The binder covered a surface made of a helix, the loop that follows it, and a strand running into the C-terminal tail of the omega subunit of DNA-directed RNA polymerase from Campylobacter jejuni subsp. doylei. Nonpolar side chains lay there among polar and charged ones.

Target sequence: MDKRIEEVAAKALEKMGNDRYRLSLVVAKRAEQLANGATPLVDFDKNKNKLADIALYEIAENKITLEGLVETNR

Starting minibinder, 90 residues: DNLDSRFKYVIYLFRRADGSLESAYIELTSPKGRKHVLFVFPREDGETYTVTDRNGKAIIVSDLDLERKISEKDLSLILEEAIKAGFDLN

The predicted pose of the binder on its target:
Amino acid sequence: MDKRIEEVAAKALEKMGNDRYRLSLVVAKRAEQLANGATPLVDFDKNKNKLADIALYEIAENKITLEGLVETNR
Amino acid sequence: DNLDSRFKYVIYLFRRADGSLESAYIELTSPKGRKHVLFVFPREDGETYTVTDRNGKAIIVSDLDLERKISEKDLSLILEEAIKAGFDLN
Repeated sequence: MDKRIEEVAAKALEKMGNDRYRLSLVVAKRAEQLANGATPLVDFDKNKNKLADIALYEIAENKITLEGLVETNR
Repeated sequence: DNLDSRFKYVIYLFRRADGSLESAYIELTSPKGRKHVLFVFPREDGETYTVTDRNGKAIIVSDLDLERKISEKDLSLILEEAIKAGFDLN
């Protein structure tokens, strides 16, 4: 694994309060948004980088956060 | 019909550092139990939103107020407009 991405992932994990499950969830959902029309908030080309890596950079650089999970039955 | 009253929603809001809404990820469970996803992106005009699905269908929806949270009224409007546009949410 690229040492640079390892350092970015560690920083992103720190931003998520060291909750690996929460980090994994946020990265997966953000990567899907990037695949479905979101514009990267970091200067990385979607053609040259994995979308999950772009999401990790976004979190590590404080460009994006996940604000809660809201469930509704109505 | 009662379509809106029978859908279940799970909403993920993604925000920029300044607190503004960057996008929303909406998981839907239809009355038949099928799971779908809608993506909501604010447009540059500050007044309208692009709503897309996983199949590349896209619509523009107005009269939403998503700055603070997605209300039940906003969800109903998104769902109504998506169904009218032919999104498969069965």

All structures were computer models, and every effect on binding was predicted from them rather than measured. Each mutant was made from, and compared with, the incumbent, the best design up to that point.

## Mutant 1: V10W

Val10, on the binder's first strand, only grazed target Leu69, Val70 and Glu71. Should V10W be made, the prediction ran, recognition of the target would continue unaltered. Tryptophan lay against target Leu69 and Glu71, but contacts lost along the target helix may have offset this. The starting design remained the incumbent.

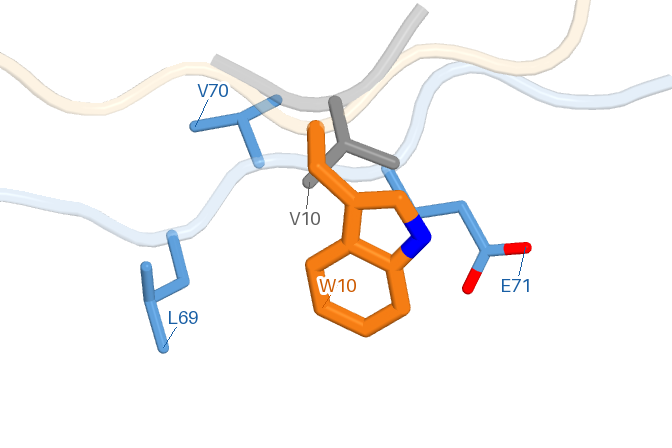
V10W is shown beside target Leu69, Val70 and Glu71, with the old side chain gray, the new one orange and target residues blue. Here and below, any dashes link polar atoms that lie close in one sampled model; only those that persist from model to model count as bonds in the text.

## Mutant 2: F41S

Phe41, on the binder's third strand, rested on target Asn36, Gly37 and Ala38, where the helix ends. The predicted outcome of F41S was a loss of binding. Serine made no lasting contact, probably being too short to cover a turn that a flat ring could lie across. The swap was dropped.

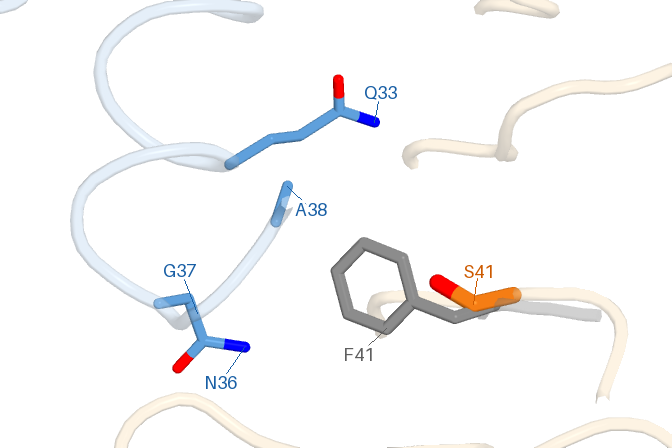
F41S is shown with target Gln33, Asn36, Gly37 and Ala38.

## Mutant 3: A24L

Ala24, on the binder's second strand, just brushed target Gln33. Put simply, A24L made the modelled binder stick less tightly. Leucine made equally faint contact, so the cost was probably indirect: despite some gains elsewhere, binder Arg15 lost its salt bridge to target Glu67, and packing on the helix thinned. The incumbent stood.

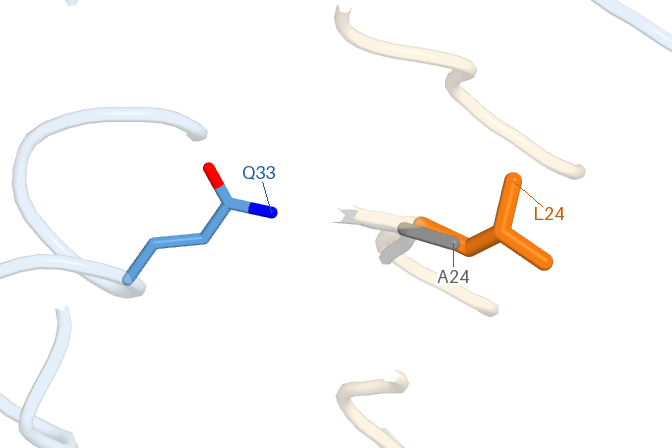
A24L is shown with target Gln33.

## Mutant 4: E72I

Glu72, in the binder's first helix, leaned on target Arg74. Should E72I be made, recognition was expected to stay much the same. Isoleucine met target Thr72 instead, apparently trading one tail contact for another of similar worth. It was not retained.

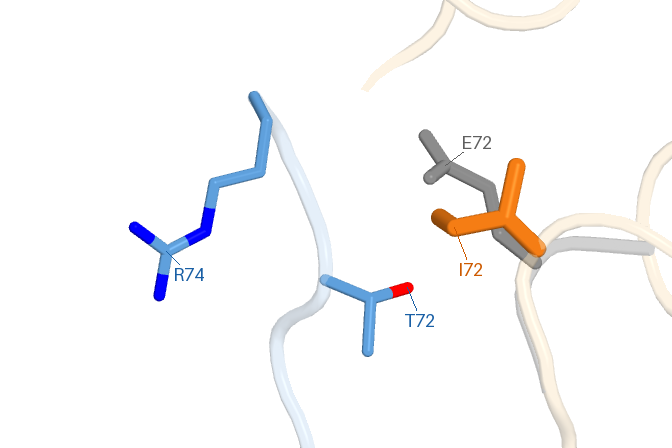
E72I is shown with target Thr72 and Arg74.

## Mutant 5: T29I+T52K

Binder Thr29, on the second strand, had no regular partner, while Thr52, on the fourth, skimmed target Asn36. The computed outcome of T29I+T52K was a gain in binding. Lys52 hydrogen-bonded to the backbone of target Asn36, and Ile29 remained without a partner. The bond may have helped, as may isoleucine's preference for strands, but neither swap was tested alone. This mutant became the incumbent.

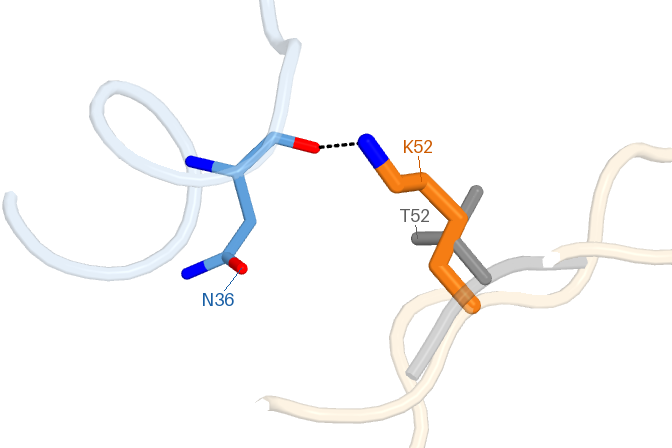
T52K is shown with target Asn36.

## Mutant 6: S5N

Ser5, in the binder's N-terminal loop, lightly touched target Asn73. In short, S5N was predicted to leave the binder sticking just as before. Asparagine held no consistent contact, suggesting that the original touch mattered little. Serine stayed.

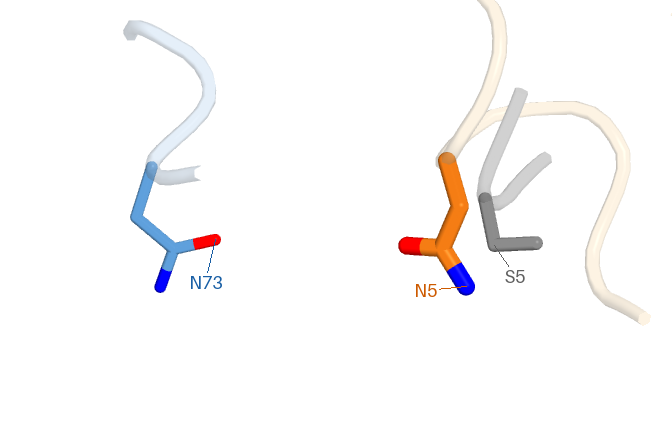
S5N is shown with target Asn73.

## Mutant 7: V10A

In this incumbent, binder Val10 sat against target Val70. Were V10A made, predicted recognition would continue essentially unaltered. Alanine only grazed target Leu69, Val70 and Glu71. Since tryptophan had also been neutral, size seemed unimportant here, and the incumbent was kept.

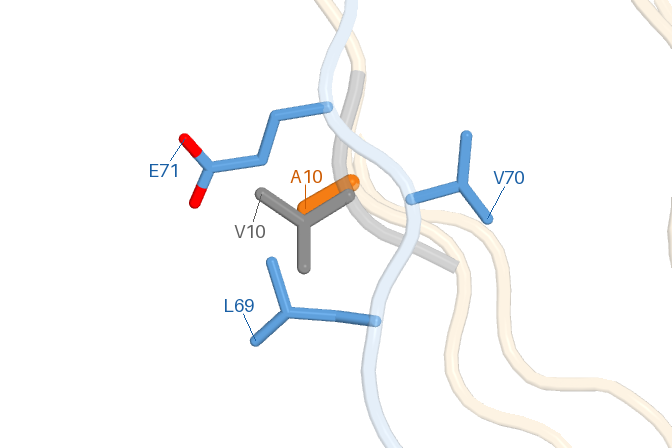
V10A is shown with target Leu69, Val70 and Glu71.

## Mutant 8: F14A+R15Q

On the binder's first strand, Phe14 nestled among target Val26, Lys29, Arg30, Gln33, Ile64 and Leu66. Its neighbour Arg15 formed a salt bridge with target Glu67 and a backbone hydrogen bond with Thr65. The predicted outcome of F14A+R15Q was a slight loss of binding.

Ala14 reached only target Ile64, and Gln15 kept only the backbone bond. New contacts from binder Tyr9 to target Glu71 and Asn73 may have cushioned these losses. The cost could not be assigned to either swap, and both were dropped.

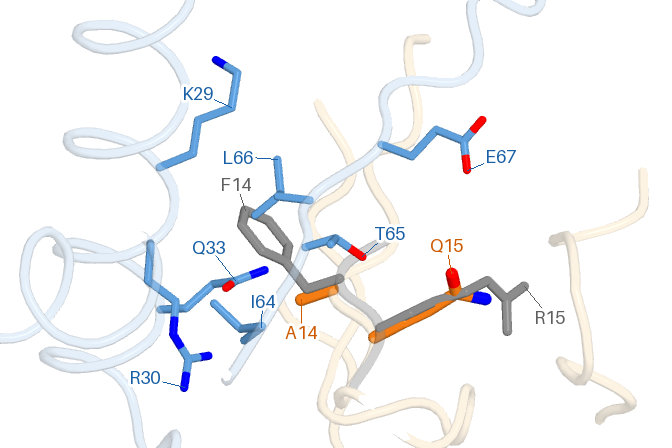
F14A+R15Q is shown with target Lys29, Arg30, Gln33, Ile64, Thr65, Leu66 and Glu67.

## Mutant 9: I11V+L13I+A24L+K52T

On the binder's first strand, Ile11 and Leu13 paired through their backbones with target Leu69 and Glu67 respectively, and Leu13 lay against both. Binder Ala24 hydrogen-bonded through its backbone to target Gln33, and Lys52 bonded to the backbone of target Asn36. Put simply, the four swaps made the modelled binder stick slightly more tightly.

Val11 now paired with target Val70, and Ile13 with target Glu67 and Gly68, while Leu24 and Thr52 only brushed the former partners. Beta-branched residues favor an extended backbone and may have improved the strand pairing, though no swap could be credited separately. All four entered the incumbent, including A24L, which had been unfavorable alone.

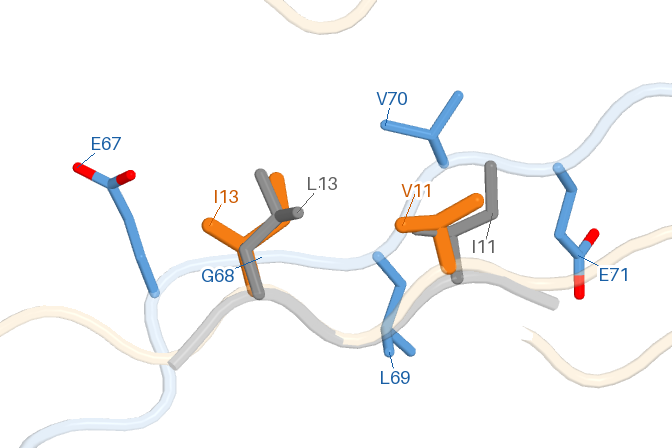
I11V+L13I is shown with target Glu67, Gly68, Leu69, Val70 and Glu71.

## Mutant 10: V10A

Binder Val10 now rested against target Glu71. Should V10A be made in this setting, computed recognition would again be little changed. Alanine merely skimmed target Leu69, Val70 and Glu71, further evidence that packing from this position was dispensable. The swap was not adopted.

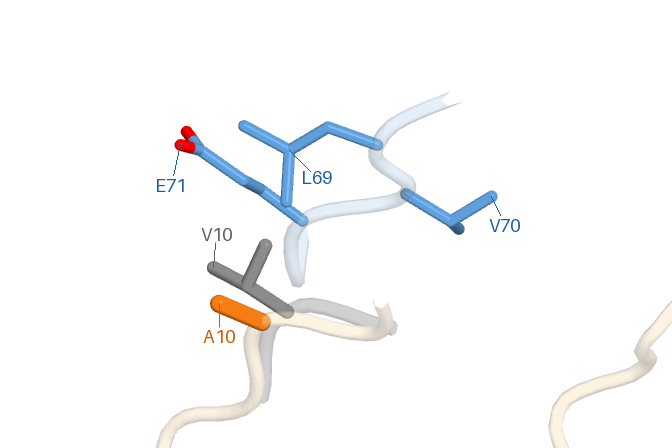
V10A is shown beside target Leu69, Val70 and Glu71.

## Mutant 11: R15H+Y25E

Binder Arg15 held target Thr65 and Glu67 as before. Tyr25, on the binder's second strand, covered target Lys29, Glu32 and Gln33 and hydrogen-bonded to Glu32. The predicted outcome of R15H+Y25E was no real change in binding.

His15 kept the backbone bond and replaced the salt bridge to target Glu67 with a hydrogen bond. Glu25 gained a salt bridge to target Lys29 but sat near the like charge of Glu32. Gains, including new contacts with target Asn73, plausibly balanced losses. The incumbent stood.

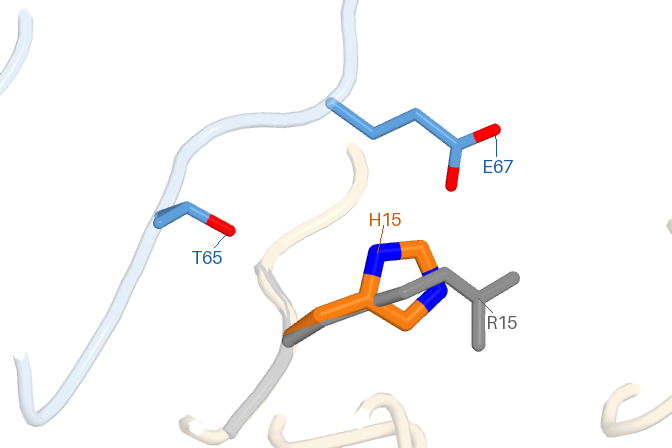
R15H is shown with target Thr65 and Glu67.

## Mutant 12: F14L

Binder Phe14 spanned the target's helix and strand, touching Val26, Gln33, Ile64 and Leu66. Put simply, F14L was predicted to make the binder stick far less tightly, and it was discarded.

Leucine kept the nonpolar partners but lost target Gln33, and the binder moved on the surface. Binder Glu22 lost its salt bridge to target Arg30, and binder Tyr12 left target Lys29. This rearrangement may have mattered more than lost bulk, since the smaller alanine had cost less, albeit alongside R15Q in an earlier incumbent.

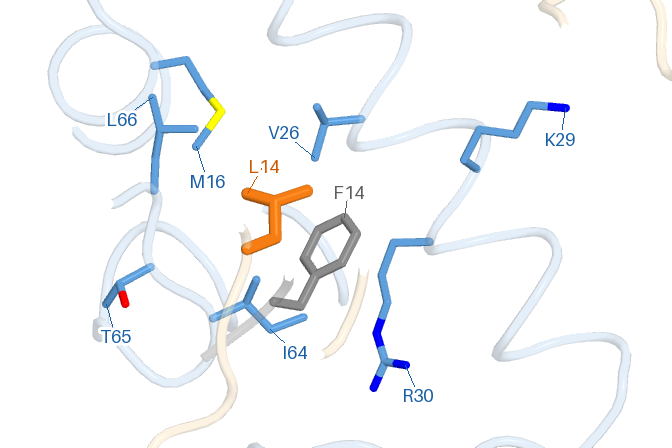
F14L is shown with target Met16, Val26, Lys29, Arg30, Ile64, Thr65 and Leu66.

## Mutant 13: D4I

Asp4, in the binder's N-terminal loop, had no persistent contact with the target. Should D4I be made, the prediction ran, recognition would improve greatly. The backbone of Ile4 hydrogen-bonded to target Arg74, while binder Tyr9 and Ile70 settled against target Val70. Replacing a charge with a nonpolar group may have repositioned the loop, but these modest contacts did not fully explain so large a gain. This mutant became the incumbent.

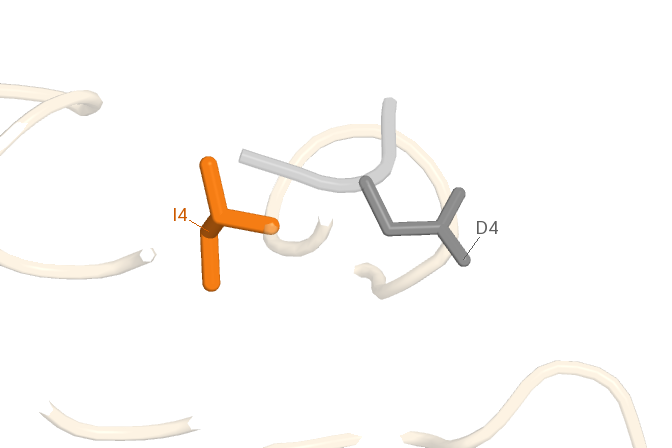
D4I is shown with no target residue near enough to be drawn.

## Mutant 14: I13N+E22W+T52Y+D53H

Binder Ile13 paired with target Glu67 and Gly68. Glu22, on the binder's second strand, formed a salt bridge with target Arg30 and lay against Leu41 and Ile64. On the fourth, Thr52 bonded to the backbone of target Asn36, which binder Asp53 grazed. The computed outcome of the four swaps was a loss of binding.

Asn13 kept target Glu67 and touched Val70 but lost Gly68. Trp22 spread over target Val26, Arg30, Gln33 and Ile64, without the salt bridge. Tyr52 met target Lys29, and His53 had no lasting partner. The binder shifted, and its Tyr9 paired with target Asn73 instead of Thr72. Disturbed pairing and the lost charge pair were plausible causes, but could not be separated. None of the swaps was kept.

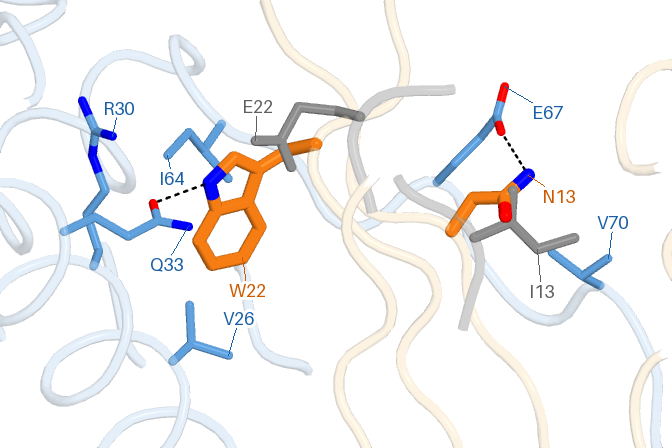
I13N+E22W is shown with target Val26, Arg30, Gln33, Ile64, Glu67 and Val70, the old binder overlaid on the new pose.

## Mutant 15: F7Q+S23A

Binder Phe7, in the N-terminal loop, brushed target Thr72 and Arg74, while Ser23, on the binder's second strand, hydrogen-bonded to target Gln33. In short, F7Q+S23A left the modelled binder sticking about as before. Gln7 still grazed target Thr72, and Ala23 rested against target Gln33, suggesting that neither the ring nor the hydroxyl was essential. The incumbent was kept.

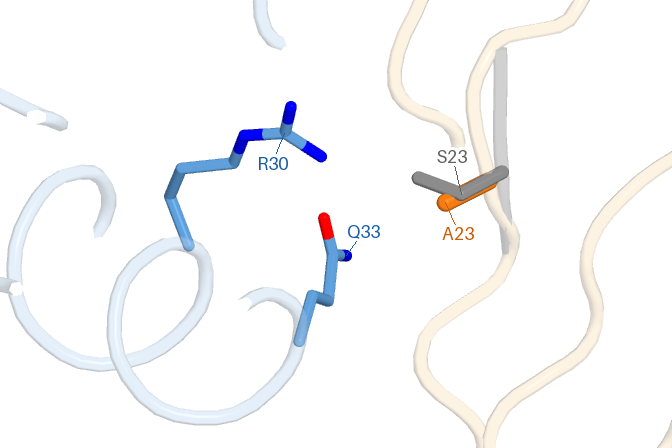
S23A is shown with target Arg30 and Gln33.

## What the predictions favored

The best design was mutant 13, which carried D4I+I11V+L13I+A24L+T29I and was predicted to bind far better than the start.

Final sequence: DNLISRFKYVVYIFRRADGSLESLYIELISPKGRKHVLFVFPREDGETYTVTDRNGKAIIVSDLDLERKISEKDLSLILEEAIKAGFDLN

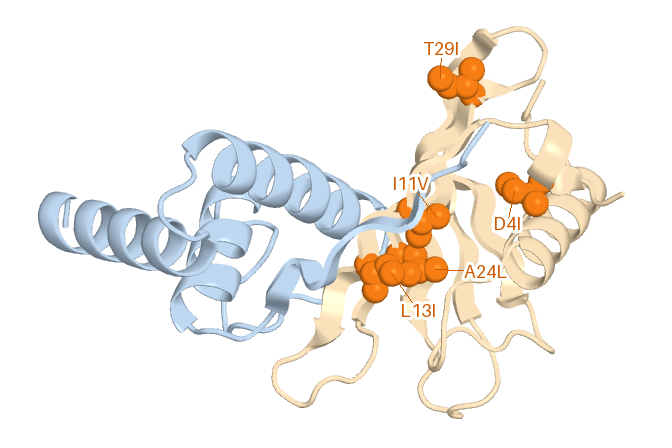
The final complex is shown with the target pale blue, the binder pale orange and the side chains that differ from the start as orange spheres.

The predictions favored a binder strand paired with the target between Thr65 and Thr72, through the backbones of binder positions 9, 11, 13 and 15, with beta-branched residues possibly helping at 11 and 13. They favored aromatic rings at binder position 14, between the target's helix and strand, and at 41, over the end of the helix. At binder position 4, isoleucine was strongly preferred to aspartate.

Around these contacts, binder Arg15, Glu22, Glu27 and Arg54 met opposite charges on target Glu67, Arg30, Lys29 and Glu32 respectively, although none was swapped alone. Binder positions 5, 7, 10, 23 and 72 tolerated the swaps tried. The changes to avoid were leucine at 14, serine at 41 and, less certainly, combinations that displaced the strand pairing or gave up the salt bridge to target Arg30.